The target was a C40 family peptidase from Gammaproteobacteria, possibly a single domain of a larger protein.

Target sequence: MQIARDLIGVPYRYGGMDPDAGFDCSGLVYYSYRQRGVWVPRTASQQHQFATPVAASGLRPGDLVFFDTRGKVGHVGIYSGKGRFIHAPSGGGRVREEHLNKPYWRQRWLGGGNLLDG

The starting design was a minibinder of 92 residues: QSPVEIVRNYRNNLFLIFKEVKDKKERKAAIEQAFRNSVRALELKGVATPELVSKMKELKEKAKNAKSESEVASQGDLDELKALAAAAEAAQ

Predicted structure:
């Protein structure tokens, strides 16, 4: 979880998975887990299929949060606790923390995913 | 996500890991994680029967020992997983 916080401010870059080049949404997840020695798939859709489903009430820091932004799994972030998540927003933004209850994200919620051993 | 879809995704994840993870130790760990994630998903649906989990474990070990993509879960293995998942769902 601390690794994702250290990346706040890194610019978004389509296809990016490196803090020097910037991140797309799933690239932030890929990089963050790789820093812990944990492989995850590269795309948001693959990450969703790989992770164990977790309901919003069961989210723990480090879990993944998935959203429908293109009629499918189009966006992913890392849950940071207290209803918040860290992500690389498309549209030219930077890695940032936002609330899951923000209407835009709530309306697009697909579910959580666990990649940790408990 | 239905039990049949969960096992199809499991098999697909085994292939993806074999193709993308070249370090043998890292590959084995990723395969183990794919197994655990899928079994937990089946448990949440109440369909993780001993028969289904045993077949998934067999395929986990087969994938860990595979020397080529053709040695990772065959179509016949997938067909058996789907049958076991469907049977477990029907028995609820």
């Amino acid at each position: 979880m601390q690794i994702a916080r250290d990346l706040i401010g890194v610019p978004y870059r389509y296809g990016g998975m490196d803090p020097d080049a910037g991140f797309d949404c799933s690239g932030l997840v890929y990089y963050s887990y790789r820093q812990r020695g944990v492989w995850v798939p590269r795309t948001a859709s693959q990450q969703h299929q790989f992770a164990t489903p977790v309901a919003a009430s069961g989210l723990r820091p480090g879990d993944l949060v998935f959203f429908d932004t293109r009629g499918k799994v189009g966006h992913v972030g890392i849950y940071s606790g207290k209803g918040r998540f860290i992500h690389a927003p498309s549209g030219g933004g930077r890695v940032r923390e936002e609330h899951l209850n923000k209407p835009y994200w709530r309306q697009r919620w697909l579910g959580g995913g666990n990649l940790l051993d408990g | 996500q239905s039990p049949v879809e969960i096992v199809r995704n499991y098999r697909n994840n085994l292939f993806l890991i074999f193709k993308e993870v070249k370090d043998k130790k890292e590959r084995k760990a990723a395969i183990e994680q794919a197994f655990r994630n899928s079994v937990r998903a089946l448990e949440l649906k109440g369909v993780a029967t001993p028969e289904l989990v045993s077949k998934m474990k067999e395929l986990k070990e087969k994938a860990k020992n595979a020397k080529s993509e053709s040695e990772v879960a065959s179509q016949g293995d997938l067909d058996e997983l789907k049958a076991l998942a469907a049977a477990a769902e029907a028995a609820q």

The site on the target combined helical residues (Arg34, Gln46, Gln49, Phe50), strand residues around Thr52, and loops bearing Trp39, Pro41 and Leu115. The binder faced it with its first two helices. All structures and changes in binding described here were computed, and none was confirmed by measurement. Each step applied one or more swaps to the running best, and they were carried forward only if predicted binding improved.

## Step 1: N13F

N13F replaced a helix 1 asparagine that rested against the target's Phe50. The variant's predicted affinity came out about even with that of the starting design. The new ring reached the target's Pro41, Gln46, Gln49 and Phe50, but binder Leu16 lost Pro41 and Gln46, and binder Asn37 lost its backbone hydrogen bond to Thr52. Gains and losses may have cancelled.

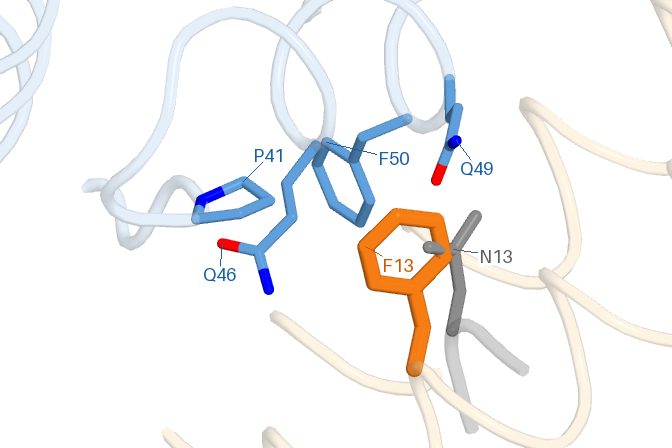
N13F beside target Pro41, Gln46, Gln49 and Phe50, with the old side chain gray, the new one orange and target residues blue. Dashes in these pictures mark polar contacts in a single prediction; a bond that most other predictions lack is treated as absent in the text.

## Step 2: I17D/E26H

Binder Ile17 lay against the target's Trp39, and Glu26 formed a salt bridge with its Arg34. With I17D/E26H, the modelled complex seemed far more loosely bound. No reliable pose emerged. Placing a carboxylate against the indole and removing the ion pair could each have contributed.

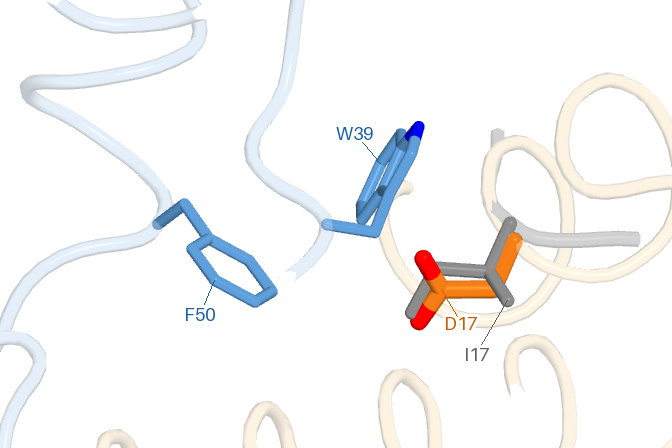
I17D, laid onto the earlier design's pose, beside target Trp39 and Phe50.

## Step 3: Q33H

Gln33, on helix 2, contacted the target's Phe50. Relative to the running best, Q33H made the predicted interaction weaker. Histidine kept that contact and hydrogen-bonded to the backbone of target Leu115, but the binder shifted, moving its Asn13 from Phe50 to Trp39. The rearrangement may have outweighed the new bond.

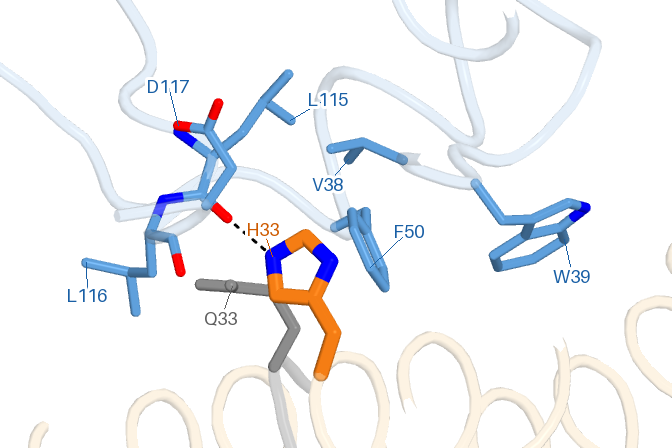
Q33H near target Trp39, Phe50 and Leu115.

## Step 4: E20I/R36I/N37H

Binder Glu20 grazed the target's Trp39, Arg36 paired with its Asp117, and Asn37 hydrogen-bonded to its Thr52 and Phe50 backbone. E20I/R36I/N37H was a large predicted loss for binding. The variant could not be placed with confidence, perhaps because helix 2 had lost polar anchors.

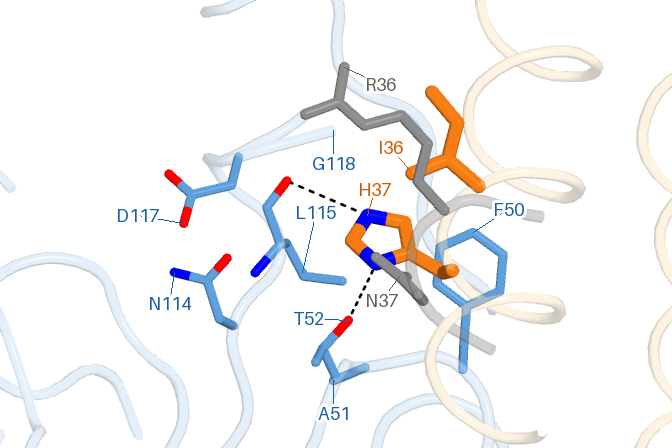
N37H and R36I near target Phe50, Thr52 and Asp117.

## Step 5: A34L

Ala34, on helix 2, sat against the target's Phe50. The A34L swap severely compromised predicted affinity. Leucine still met Phe50, but binder Gln33 no longer did. The larger side chain may have fitted poorly among these particular neighbors, although the contacts hardly explained so large a drop.

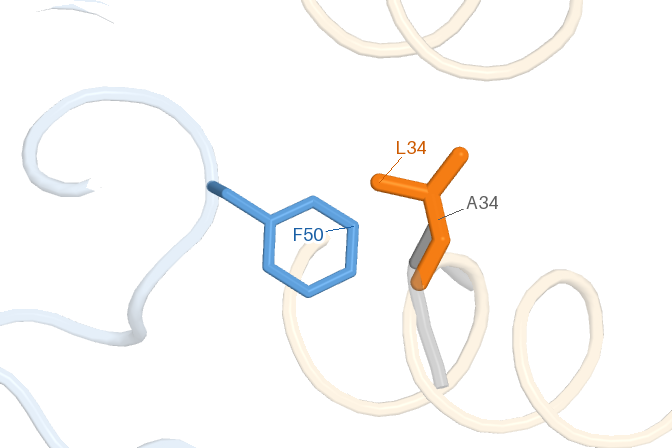
A34L beside target Phe50.

## Step 6: N13L/E20V

Binder Asn13 touched the target's Phe50, while Glu20 only brushed its Trp39. The computed affinity of the N13L/E20V variant came out behind the running best. Both new residues kept those contacts, but binder Leu16 lost target Trp39 and Pro41, a plausible source of the decline.

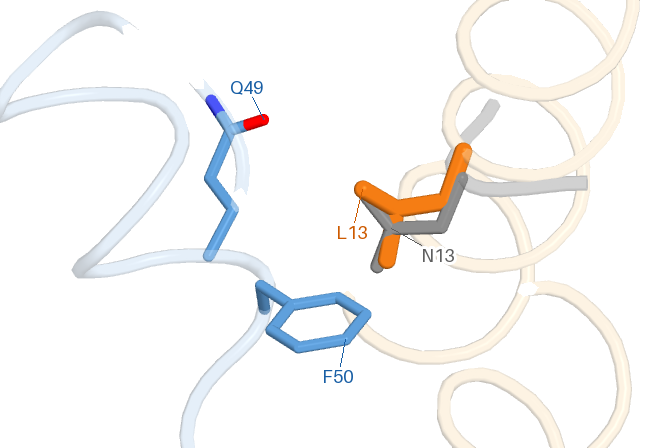
N13L beside target Gln49 and Phe50.

## Step 7: A29K/N37L/L44F

On helix 2, Ala29 had no persistent partner, Asn37 hydrogen-bonded to the target's Phe50 and Thr52, and Leu44 skimmed its Thr52 and Pro53. With A29K/N37L/L44F, the modelled complex seemed more tightly bound, and the variant became the running best. Leu37 kept the backbone bond to Thr52 and nestled against target Phe50 and Leu115. Phe44 met Thr52, while Lys29 found no stable contact. Nonpolar packing at position 37 was a likely contributor, though this step did not isolate it.

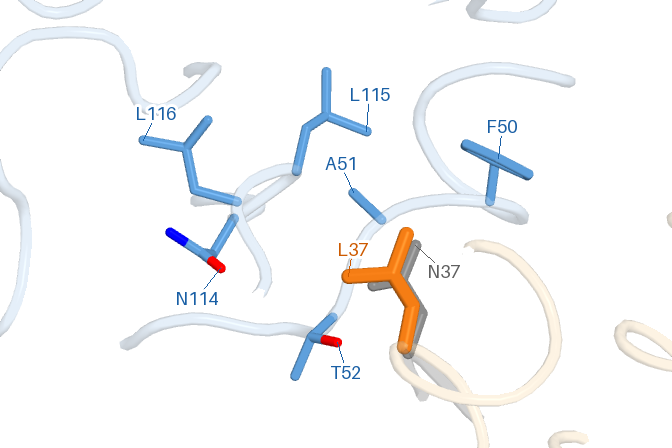
N37L among target Phe50, Thr52 and Leu115.

## Step 8: Q1I/E26A/A30K

Binder Gln1 lay at the edge of the target's Pro53, Glu26 paired with its Arg34, and Ala30 abutted its Trp39. Q1I/E26A/A30K made the predicted interaction far weaker. No dependable pose was obtained. A long, charged lysine may not have fitted where alanine met the indole, but the swaps could not be separated.

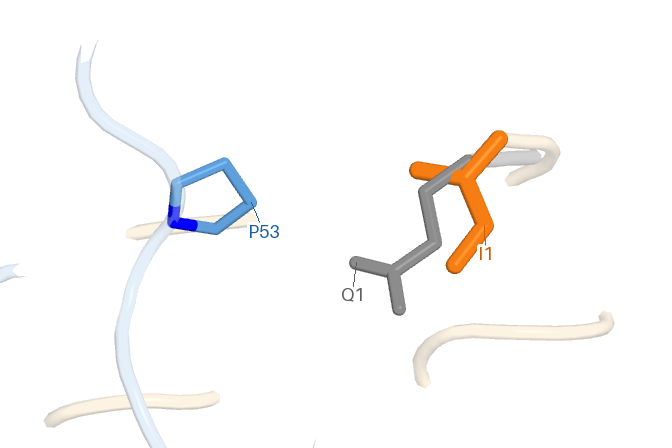
Q1I, laid onto the earlier design's pose, beside target Pro53.

## Step 9: N9P/E26A/R40E

Binder Asn9, Glu26 and Arg40 engaged the target's Gln49, Arg34 and Thr52, respectively. N9P/E26A/R40E was a heavy loss for computed binding. The binder's placement became uncertain. Proline could have disrupted helix 1, and either change of charge could have added to the cost.

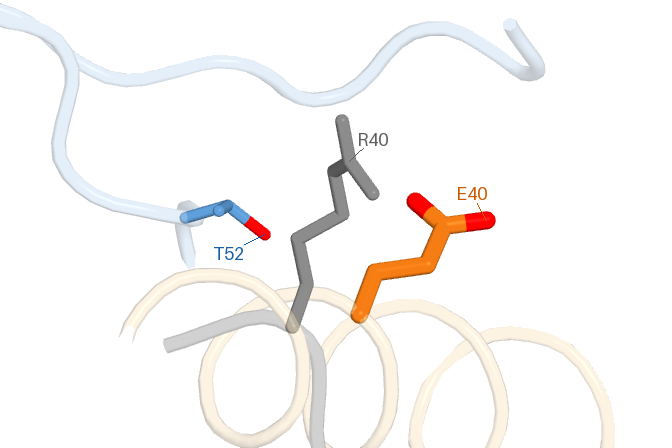
R40E beside target Thr52.

## Step 10: Q33H

In the running best, Gln33 now both touched the target's Phe50 and hydrogen-bonded to its Leu115 backbone. Q33H boosted predicted affinity and was carried forward. Histidine preserved both interactions, while binder Asn13 lost a hydrogen bond to the backbone of target Gln49, so the contacts did not explain the gain. Unlike in step 3, the pose held, suggesting that the remodelled helix 2 accommodated the ring.

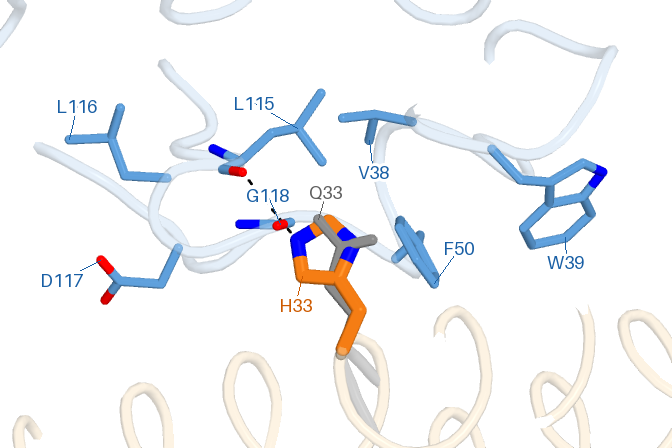
Q33H near target Phe50, Leu115 and Gly118.

## Step 11: N13F/A34L

Binder Asn13 by now scarcely reached the target's Phe50, while Ala34 still rested on it. The predicted affinity of the N13F/A34L variant came out ahead, making it the running best. Phe13 spanned target Pro41, Gln46, Gln49 and Phe50, and Leu34 contacted Phe50. Binder Arg36 gained a hydrogen bond to the backbone of target Gly118, and Leu37 reached target Leu116. Neither swap had helped alone in the starting design, so the benefit presumably depended on their pairing or on the intervening changes.

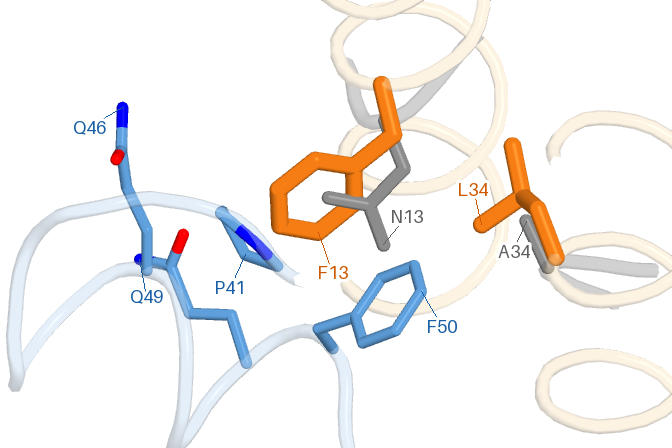
N13F and A34L with target Pro41, Gln46, Gln49 and Phe50.

## Step 12: N9L/L37W/F44W

Binder Asn9 and Phe44 touched the target's Gln49 and Thr52, and Leu37 lay among its Phe50, Leu115 and Leu116. With N9L/L37W/F44W, the modelled complex seemed much more loosely bound. It had no well-defined pose. Tryptophan may have been too bulky at position 37, although the other swaps could share responsibility.

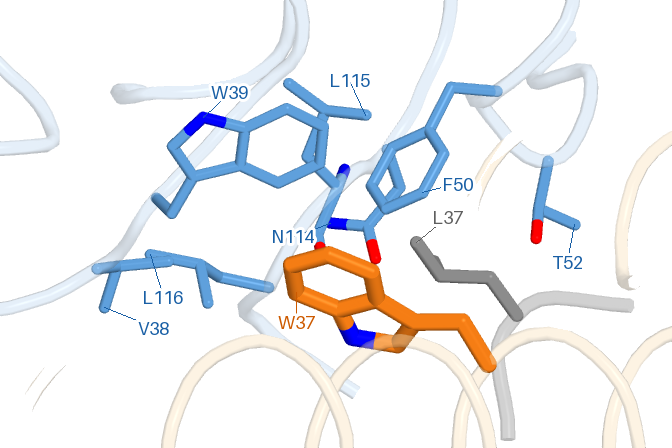
L37W among target Phe50, Thr52, Leu115 and Leu116.

## Step 13: F44Y

Phe44, on helix 2, leaned on the target's Thr52. F44Y made the predicted interaction neither appreciably stronger nor weaker, and phenylalanine was retained. Tyrosine made no lasting contact, which suggested that this peripheral position contributed little.

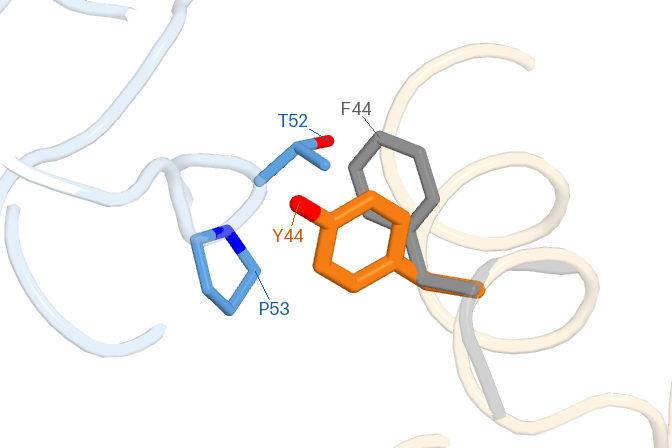
F44Y beside target Thr52 and Pro53.

## Step 14: V21I/H33N/R40H

Val21, in a binder loop, touched the target's Trp39. Binder His33 engaged target Phe50, Leu115 and Gly118, and Arg40 lay along Thr52 and Leu116. V21I/H33N/R40H was a predicted loss for binding. Ile21 kept Trp39 and His40 exchanged Leu116 for Gly118, while Asn33 retained only the bond to the Leu115 backbone. Reduced packing at position 33 was one possible cause, alongside lost contacts from binder Arg36 and Leu37.

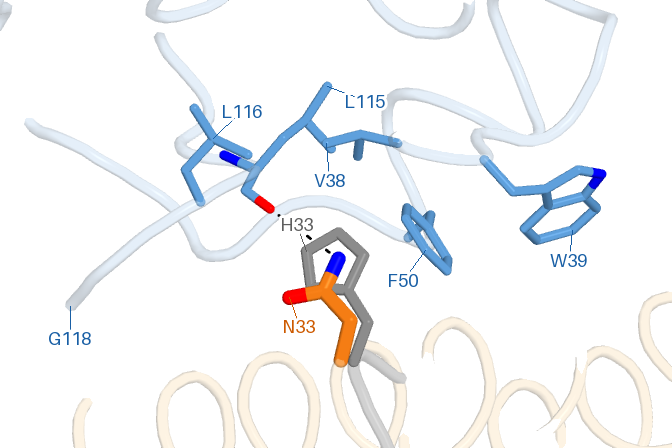
H33N near target Phe50, Leu115 and Gly118.

## Step 15: L37Q

Binder Leu37 occupied the patch formed by the target's Phe50, Leu115 and Leu116. The L37Q swap sharply compromised computed affinity. Glutamine touched the same residues and hydrogen-bonded to the target backbone at Phe50, Asn114 and Leu116, though the bond to Thr52 disappeared. The new bonds probably failed to repay the cost of burying an amide in nonpolar surroundings.

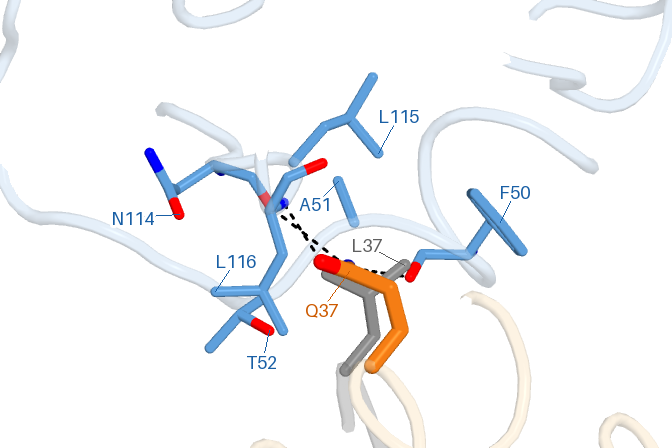
L37Q among target Phe50, Asn114, Leu115 and Leu116.

## Step 16: H33I

Binder His33 contacted the target's Phe50 and Gly118 and bonded to its Leu115 backbone. The predicted affinity of the H33I variant fell behind the running best. Isoleucine only grazed target Val38, Phe50 and Leu115, and binder Arg36 and Leu37 lost Gly118 and Leu116, respectively. A branched aliphatic group apparently could not replace a flat, hydrogen-bonding ring.

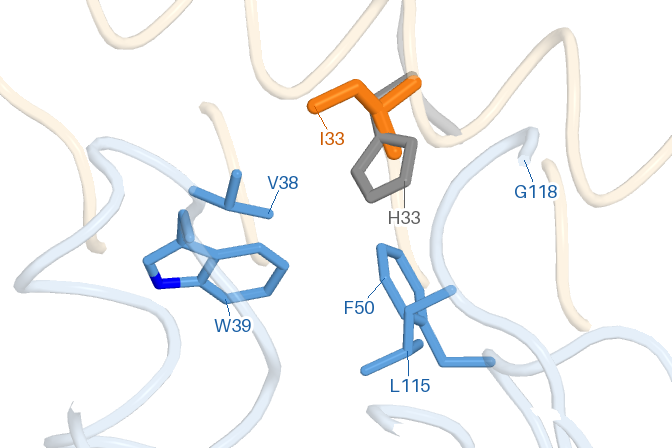
H33I near target Val38, Phe50 and Leu115.

## Step 17: N9D/L16K

On helix 1, Asn9 met the target's Gln49 and Leu16 its Trp39. With N9D/L16K, the modelled complex seemed far looser. Asp9 hardly reached Gln49, and although Lys16 stayed on Trp39, binder Ala30 lost that contact. Binder Lys29 also lost a hydrogen bond it had acquired to the backbone of target Gly37. Either new charge may have unsettled the interface.

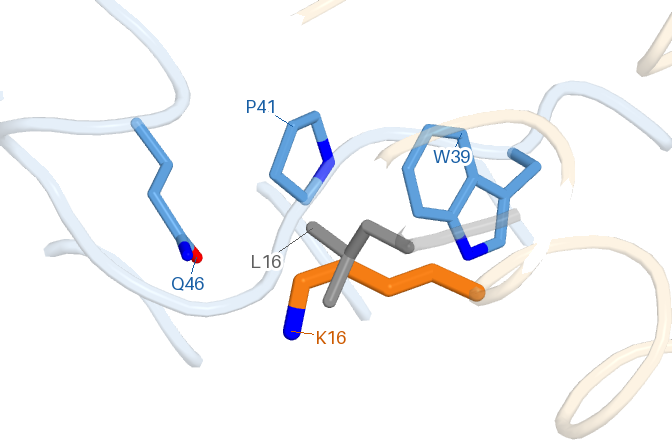
L16K beside target Trp39, Pro41 and Gln46.

## Step 18: N9A/E26Y

Binder Asn9 contacted the target's Gln49, and Glu26 held the salt bridge to its Arg34. N9A/E26Y left the predicted interaction about as strong and was not kept. Ala9 still touched Gln49, while Tyr26 lay across target Gly37, Val38 and Trp39 and bonded to the Trp39 backbone. These contacts may have compensated for the missing ion pair.

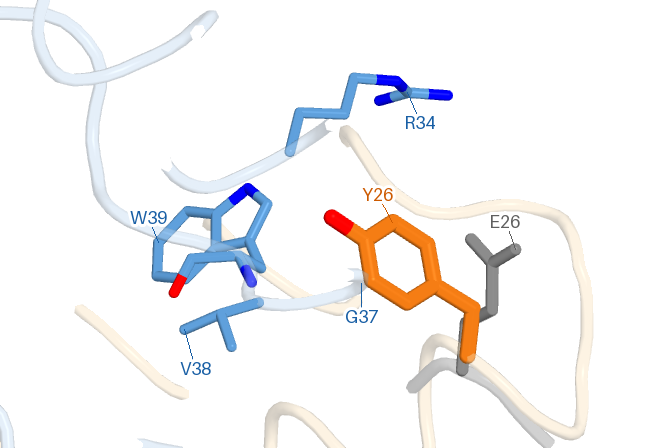
E26Y near target Arg34, Gly37, Val38 and Trp39.

## Step 19: L16S/L37W

Binder Leu16 rested on the target's Trp39, and Leu37 on its Phe50, Leu115 and Leu116. L16S/L37W was a large predicted loss for binding. Ser16 made only marginal contact with Trp39, and Trp37 met Phe50, Thr52 and Gly118 but left both target leucines. Poorer nonpolar packing at either position could have been responsible.

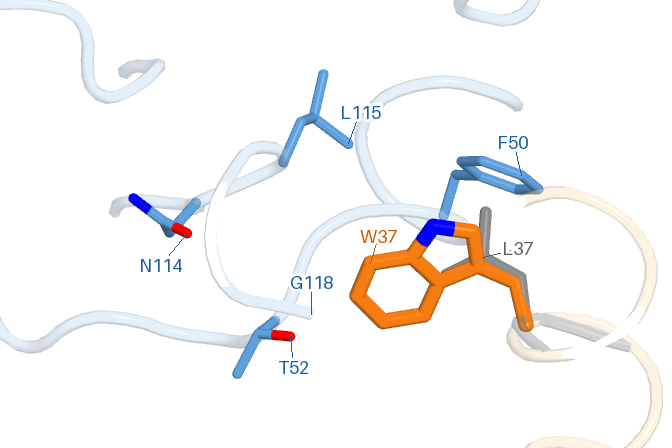
L37W, with the old binder laid onto the new pose, near target Phe50, Thr52 and Gly118.

## The resulting design

The best design, from step 11, carried N13F/A29K/Q33H/A34L/N37L/L44F. Its interface was confidently modelled, and it was predicted to bind far better than the start.

Final sequence: QSPVEIVRNYRNFLFLIFKEVKDKKERKKAIEHLFRLSVRALEFKGVATPELVSKMKELKEKAKNAKSESEVASQGDLDELKALAAAAEAAQ

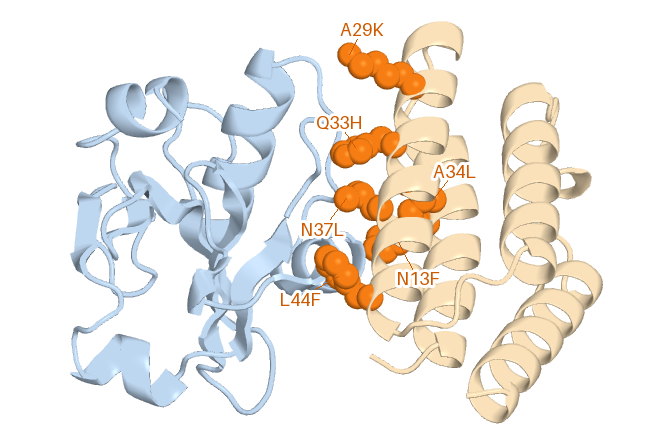
The final complex, with the target pale blue, the binder pale orange and side chains that differ from the start as orange spheres.

The predictions favored a binder that surrounded the target's Phe50 and Trp39 with well-fitted, mostly nonpolar side chains. Around Phe50, the clearest preferences were for leucine at binder position 37 and, once helix 2 had been remodelled, for histidine at 33, which combined packing with a hydrogen bond to the target backbone. Binder Phe13 and Leu34 completed this cluster but were favored only when added together in the later background. Trp39 was covered by binder Leu16, Ile17, Val21 and Ala30. Position 44 tolerated tyrosine, and the Glu26 salt bridge appeared replaceable when other contacts took its place.

The predictions argued against glutamine at position 37, despite its extra hydrogen bonds, and against isoleucine at 33. They also disfavored tryptophan at 37 and charged or small polar residues at 16, 17 and 30, although that evidence came only from combined swaps. Near the target's Phe50, the predicted value of a side chain depended on the rest of the interface, so a swap rejected in one background could merit another test in the next.